Design review: an antibody Fv against a Slackia helix-turn-helix protein

The chemical problem at this site was to cover exposed hydrocarbon that lay interspersed with charge. Leucine, isoleucine, valine and phenylalanine side chains shared a largely helical surface with acidic and basic residues, so a binder had to bury the former without stranding the latter away from water. The target was an HTH cro/C1-type domain-containing protein from Slackia, possibly a single domain of the full protein. Every structure and outcome here came from computation, and none was checked by experiment.

Target sequence: MGMKSWMQQAREAAGLTTIECAKALLLSEKEYLIRENNPGMLTIDELVALSFELNDESRRIIVEGVRSAIL

Starting Fv: VH: EVQLVQSGAEVKKPGASVKVSCKASGFQSSIFLVLWVRQRPGQGLEWIGWIASLANSEMFDPKFQGKARITVDASISTAYLELSRLRSDDTAVYYCSRLLLYYWGQGTLVTVSS VL: AVVMTQTPLSLPVTLGQPASISCKSSQSVVAFLGYILLNWFQQRPGQSPKRLIYLISNRESGVPDRFSGSGSGTDFTLKISRVEAEDLGVYYCWQFDDFTITFGQGTKLEIK

In silico complex, binder last:
């Protein structure tokens, strides 16, 4: 299994590191990576907070990923 | 736990400027996103603006364009709100916040009077 | 620009009775990241605002089940099924859309 999660894809599309995203969410890098590898764990507040630091492509990836996870 | 500690109350004359600080402390004190909100006496909440320092982006409510500035000094985990050309109706409690209005500072009363 | 209008602005109630607060937006609330970010704050006297309801109807952690939110489009409602003394304060609806934040005027809940 080598597929990137939709959160990893969104982060990489914005050129952000895992450490930067962890700090933006007030998490340790370990806590962030758990969420990145299972993005259904991210709350809407966390997704919105990250979106301030992301770009349009990243946000489109998140919309699609969230839509898929709900289904 | 996340803490946001704001600078103390200020008394200013009309036409002056004020700079309110908001220091993050605790386990994860990095400041990237900070939002500022004010509350005038006996009135509701007003969004002022935000800065997202990792993306180098900011946005202000139109009422505060050209009046408010938001800055971050990452080396001391501190955000600032500066208001210029103060008027008496800028008298308010000013709050900083992190995440989408989830964590709040204690508020800073700025009083503008002659 | 979106305007959020709350009614009433002052709501006197008797303890144990229900309370209902209306919030109307001037435009339909637009989804952000696929979510309708229509939320409610509670602000007790002398305190910072506290998140109460998110995503229209979801209670924040620790919020009693006597609080409920509902609505769609432009019309949203916060209900308290049975008002308690600790519910005194001001309630704000607010929305987040396209990186902007809009608050209602607030509704002061007063206990008679």
């Amino acid at each position: 299994m080598g597929m990137k999660s939709w959160m990893q894809q969104a982060r990489e599309a914005a050129g952000l590191t895992t450490i930067e995203c962890a700090k933006a969410l007030l998490l340790s890098e370990k806590e962030y990576l758990i969420r990145e590898n299972n993005p259904g764990m991210l709350t809407i507040d966390e997704l919105v907070a990250l979106s301030f630091e992301l770009n349009d492509e990243s946000r489109r990836i998140i919309v699609e990923g969230v839509r898929s996870a709900i289904l | 736990e996340v803490q946001l500690v704001q600078s103390g109350a200020e008394v200013k004359k009309p036409g002056a400027s004020v700079k309110v600080s908001c220091k993050a402390s605790g386990f994860q004190s990095s400041i990237f996103l900070v939002l500022w909100v004010r509350q005038r006496p006996g009135q509701g909440l007003e969004w002022i603006g935000w800065i997202a320092s990792l993306a180098n982006s900011e946005m202000f409510d139109p009422k505060f364009q050209g009046k408010a500035r938001i800055t971050v000094d990452a080396s001391i985990s501190t955000a600032y709100l500066e208001l210029s050309r103060l008027r008496s109706d800028d008298t308010a409690v000013y709050y900083c916040s992190r995440l989408l209005l989830y964590y709040w500072g204690q508020g800073t009363l700025v009083t503008v009077s002659s | 620009a979106v305007v959020m209008t709350q009614t009433p602005l002052s709501l006197p109630v008797t303890l144990g009775q229900p309370a209902s607060i209306s919030c109307k937006s001037s435009q339909s609330v637009v989804a952000f990241l696929g979510y309708i970010l229509l939320n409610w704050f509670q602000q007790r006297p002398g305190q910072s605002p506290k998140r109460l309801i998110y995503l229209i109807s979801n209670r924040e952690s620790g919020v009693p089940d006597r609080f409920s939110g509902s609505g769609s489009g432009t019309d949203f409602t916060l209900k308290i099924s049975r008002v308690e003394a600790e519910d005194l304060g001001v309630y704000y609806c607010w929305q987040f859309d396209d990186f902007t934040i809009t608050f209602g005027q607030g509704t002061k809940l007063e206990i008679k």

Numbering is sequential along each chain and follows no antibody scheme. Binder residues are marked heavy or light. In the starting model, the heavy chain covered target K23, A24, L26 and E53, the light chain covered target I44, L47 and V66, and both met target V48 and F52. A script chose the swaps, applying each step to the best design so far.

Step 1. The light L33D variant was dropped, with far worse predicted binding. The leucine, in CDR-L1, had rested against target L47, V48, I62 and R59. With aspartate there, the complex could not be modelled with confidence, so no new contacts could be read. The likely cause was the cost of stripping water from a carboxylate in a mostly nonpolar patch, which the nearby arginine apparently could not repay.

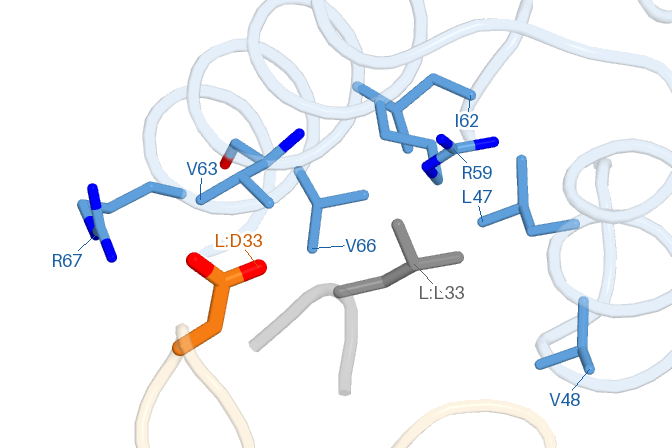
Light L33D, laid onto the earlier design's pose near target L47, V48, R59 and I62, with the old side chain gray, the new one orange and target residues blue. Dashes in these pictures mark polar contacts in a single prediction; some don't hold up in repeat predictions, and the text doesn't count them.

Step 2. For heavy R98F + light F32L, the predicted call was sharply reduced binding. Heavy R98 in CDR-H3 had leaned on target L26, whereas the phenylalanine found no lasting contact. In CDR-L1, the leucine kept target V48 but lost S51. Heavy Q28 also gave up target L26 and its hydrogen bond to the target L27 backbone, and heavy L100 left target V48. Small gains by light L33 and L37 evidently did not compensate, though the damage could not be assigned to either swap.

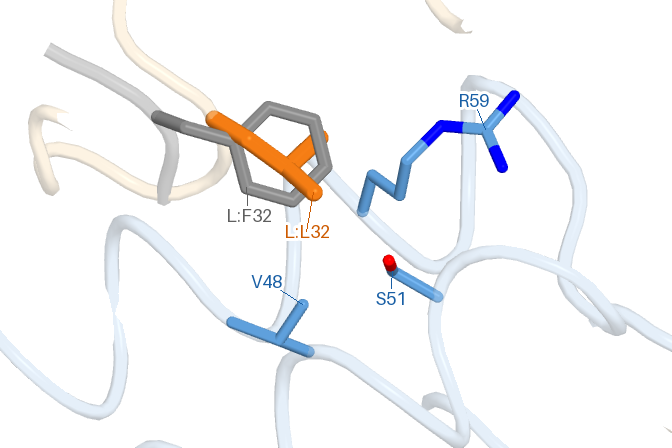
Light F32L beside target V48, S51 and R59.

Step 3. The heavy F32P + A52S change was predicted to hurt binding. In CDR-H1, proline retained target K23 and A24 but lost the phenylalanine's contact with E20. In CDR-H2, serine stayed against target F52 and added hydrogen bonds to that residue's backbone and to target E53. Proline may have constrained its loop, or the hydroxyl may have gained too little in trading water for protein partners. The pair was not carried forward.

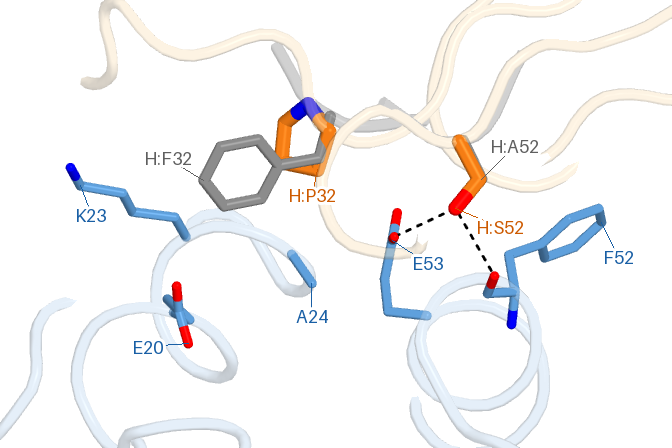
Heavy F32P + A52S with target E20, K23, A24, F52 and E53.

Step 4. The heavy F32L + Y102L variant was a keeper, predicted to bind better, and became the best design so far. Heavy L32 held target K23 and A24 and let go of E20. In CDR-H3, heavy L102 settled against target D45, which the tyrosine had only grazed. Light E60 also no longer sat close to target D45, plausibly easing repulsion between the carboxylates. Since the proline of step 3 had kept the same target neighbours as this leucine, those contacts alone could not explain the gain. Both swaps went forward, with the credit undivided.

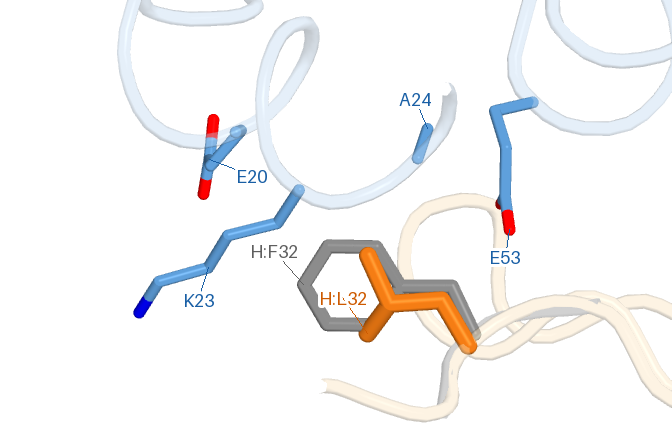
Heavy F32L near target E20, K23, A24 and E53.

Step 5. With heavy Q28I + light F32Y, the prediction was reduced binding. The isoleucine in CDR-H1 kept target L26 but lost L27. The tyrosine preserved the phenylalanine's contacts with target V48 and S51, hydrogen-bonded to S51 and reached R59. Across the interface, however, heavy R98, L99 and Y103 all came away from target L26. Uncovering that leucine may have outweighed the local gains, and neither swap was kept.

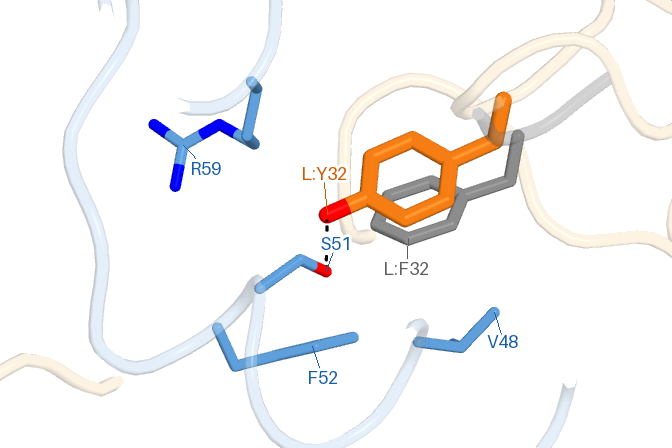
Light F32Y among target V48, S51, F52 and R59.

Step 6. The heavy S30G + light F32Y change also hurt predicted binding and was discarded. Heavy S30 in CDR-H1 had touched target K23 and hydrogen-bonded to its backbone, while glycine merely brushed K23 and L26. The tyrosine again bonded to target S51 and reached R59, and the same heavy residues again left target L26. The repetition suggested that the tyrosine shifted the Fv on the target, although it was never tried alone.

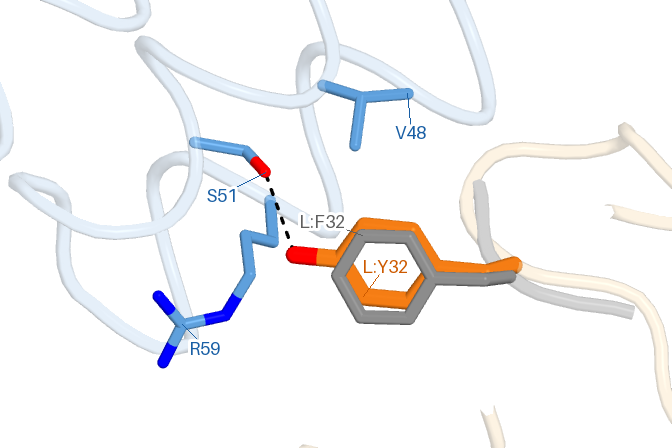
Light F32Y next to target V48, S51 and R59.

Step 7. The heavy L32F + L100I variant was dropped for weaker predicted binding. The restored phenylalanine touched target K23 and A24, just as leucine had. Isoleucine in CDR-H3 extended the contact from target V48 to A49 and F52. Meanwhile heavy S53 lost a backbone hydrogen bond to target E53, and heavy L54 lost target L16. Loosening of CDR-H2 may have cost more than the isoleucine added. The result fitted a preference for leucine at heavy 32 without establishing one.

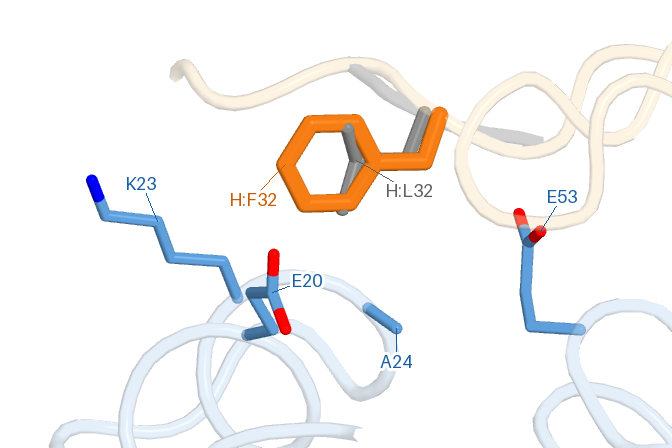
Heavy L32F near target E20, K23, A24 and E53.

Step 8. For heavy Q28N, the predicted call was essentially no effect on binding. Glutamine had lain against target L26 and L27. The shorter asparagine lost L27, stayed on L26 and hydrogen-bonded to its backbone. This looked like an even exchange, and the best design so far kept its glutamine.

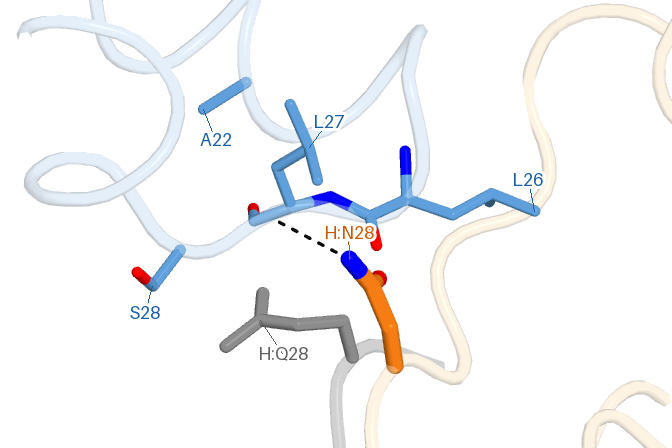
Heavy Q28N beside target L26, L27 and S28.

Step 9. The light Y35N change was predicted to hurt binding. The CDR-L1 tyrosine had spanned target I44 and V66, but asparagine reached only I44. Light L37 and Y54 lost target I44 as well, while heavy L100 picked up target F52. A small polar amide was probably a poor substitute for a ring over these branched hydrocarbons, and the tyrosine stayed.

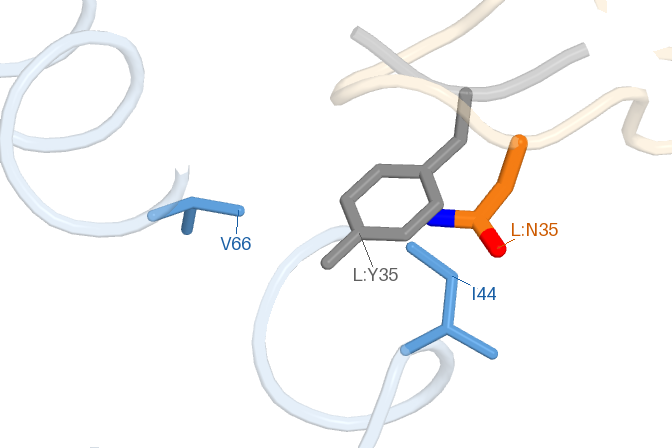
Light Y35N with target I44 and V66.

Step 10. The light Y35K variant was dropped too, predicted to bind worse. Despite its length, lysine likewise kept target I44 and lost V66, and light L33 slipped off target R59. Gains elsewhere, including a hydrogen bond from heavy Q28 to the target L26 backbone, did not rescue it. Together, the asparagine and lysine results suggested that this position needed a broad, largely nonpolar face.

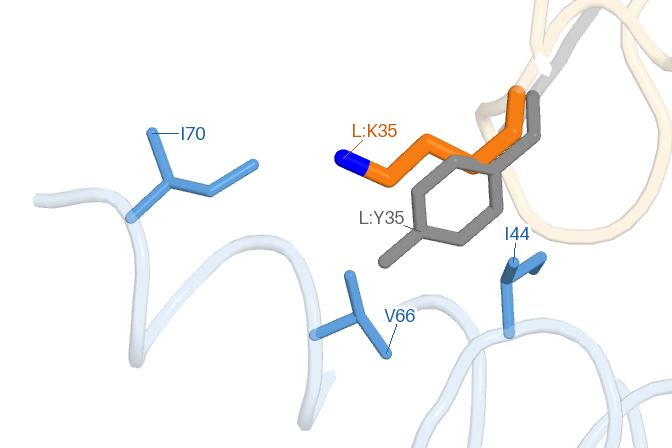
Light Y35K near target I44, V66 and I70.

Step 11. With heavy L99F, the prediction was enhanced binding, and this became the best design so far. The CDR-H3 leucine had touched target L26 and A49. Phenylalanine kept both and added L25, D45 and E46, apparently filling the space between the target's leucine-rich segment and the helix carrying A49. Heavy Y103 lost target L26 and light L55 lost target I44, yet the balance was favorable. As a lone swap, this one could be credited with the gain.

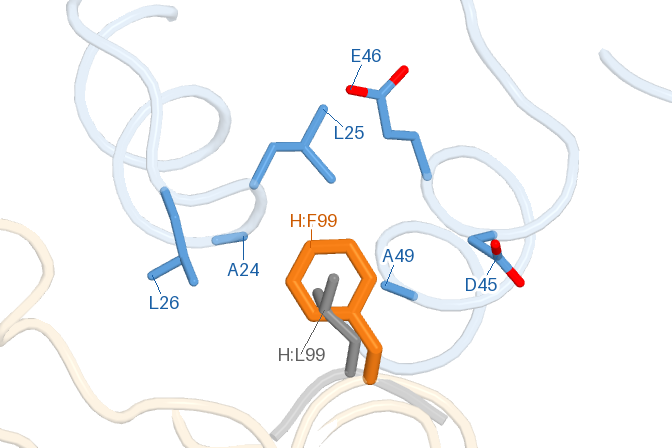
Heavy L99F among target L25, L26, D45, E46 and A49.

Step 12. The heavy L54R + light A31S change was predicted to hurt binding severely. The CDR-H2 leucine had contacted target L16, E20 and E53. Arginine kept L16, E20 and the backbone hydrogen bond to E53, and added a salt bridge to E20 and a hydrogen bond to the target G15 backbone. Light 31 had no persistent contact as either residue. Heavy F27 and Q28 gained contacts, but heavy L33 lost target A49, heavy S53 its bond to target E53, and heavy R98 target L26. The heavy loops may have been displaced, though the contacts did not fully explain so large a fall. Both swaps were discarded.

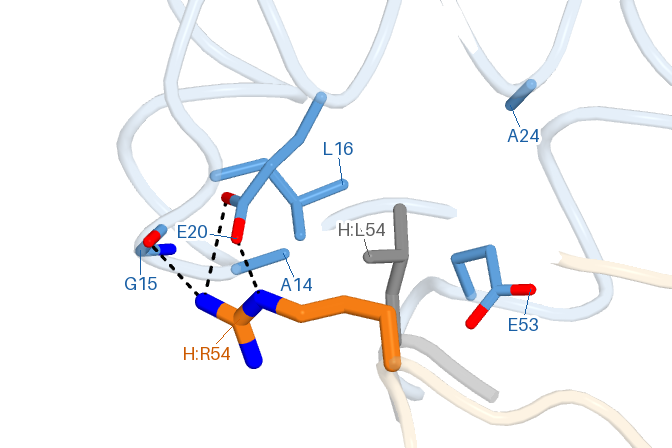
Heavy L54R with target G15, L16, E20 and E53.

Step 13. The heavy F99I + L100G variant was dropped, with poorer predicted binding. Isoleucine held target L26, D45 and A49 but fell short of L25 and E46. Glycine gave up the leucine's contact with target V48, and heavy L102 left target D45. Both swaps removed nonpolar bulk from CDR-H3, a likely cause of the loss, and glycine may also have made the loop more flexible.

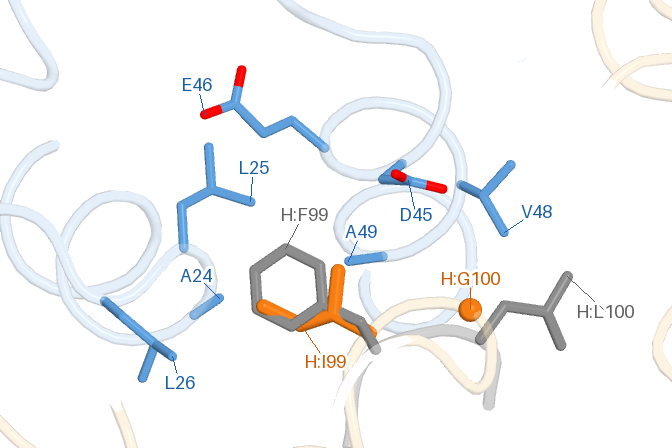
Heavy F99I + L100G near target L25, L26, D45, E46, V48 and A49.

Step 14. For light G34A + F96D, the predicted call was reduced binding. Glycine in CDR-L1 had only skimmed target V63, and alanine did no more than skim V63, V66 and R67. In CDR-L3, phenylalanine had lain against target F52, which aspartate hardly reached. Heavy L100 and light F32 moved onto target F52, while light L37 and Y54 left target I44. Replacing an aromatic partner with a charge was the likelier cause, though it was not isolated. The pair was not kept.

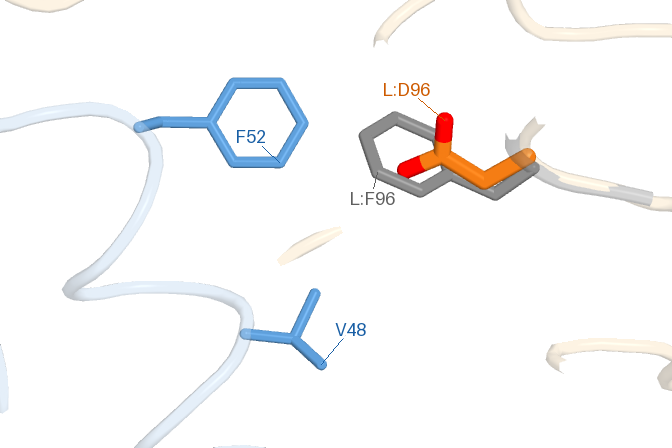
Light F96D beside target V48 and F52.

Step 15. The heavy Q28N + A55G change was about neutral for predicted binding and was not adopted. Asparagine again stayed on target L26 and added a hydrogen bond to its backbone. In CDR-H2, glycine lost alanine's nonpolar contact with target E53 but preserved the backbone hydrogen bond, suggesting that the methyl group contributed little.

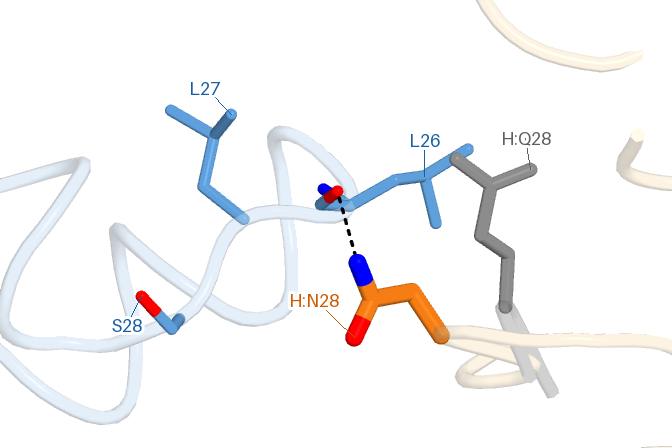
Heavy Q28N with target L26, L27 and S28.

The best design overall came from step 11 and carried heavy F32L + L99F + Y102L, with the light chain unchanged. It was predicted to bind better than the start, and its interface was modelled with confidence.

Final Fv: VH: EVQLVQSGAEVKKPGASVKVSCKASGFQSSILLVLWVRQRPGQGLEWIGWIASLANSEMFDPKFQGKARITVDASISTAYLELSRLRSDDTAVYYCSRFLLLYWGQGTLVTVSS VL: AVVMTQTPLSLPVTLGQPASISCKSSQSVVAFLGYILLNWFQQRPGQSPKRLIYLISNRESGVPDRFSGSGSGTDFTLKISRVEAEDLGVYYCWQFDDFTITFGQGTKLEIK

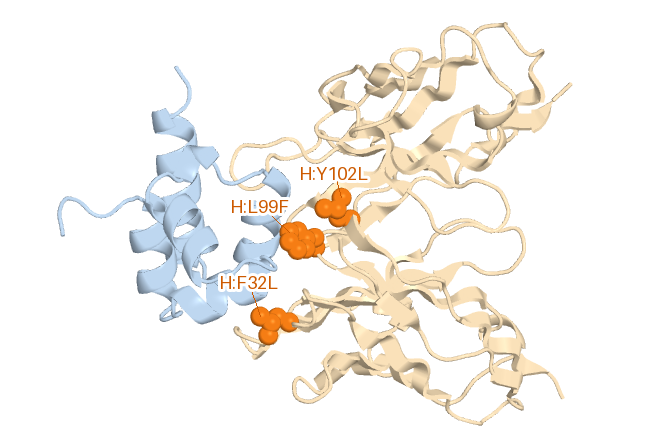
The whole final complex, with the target pale blue, the binder pale orange and the side chains that differ from the start as orange spheres.

Taken together, the predictions favored broad nonpolar coverage of this target. The firmest evidence, from lone swaps, was for phenylalanine at heavy 99 across target L25, L26 and A49, leucine at light 33 against target L47 and V48, and tyrosine at light 35 over target I44 and V66. Paired swaps gave weaker support to leucines at heavy 32, 54, 100 and 102, arginine at heavy 98 on target L26, and phenylalanines at light 32 and 96 near target V48 and F52. The favored models also retained backbone hydrogen bonds from heavy 53 to 55 to target E53 and a salt bridge from light R51 to target D45, though their value was not tested directly. Heavy 28 tolerated either amide, and heavy 55 appeared to tolerate glycine.

The predictions disfavored charged or small polar side chains on the hydrophobic patches, and loss of bulk from CDR-H3. A new hydrogen bond or salt bridge never came with a predicted improvement, and is best treated with caution whenever the same model shows the heavy chain loosening its hold on target L26.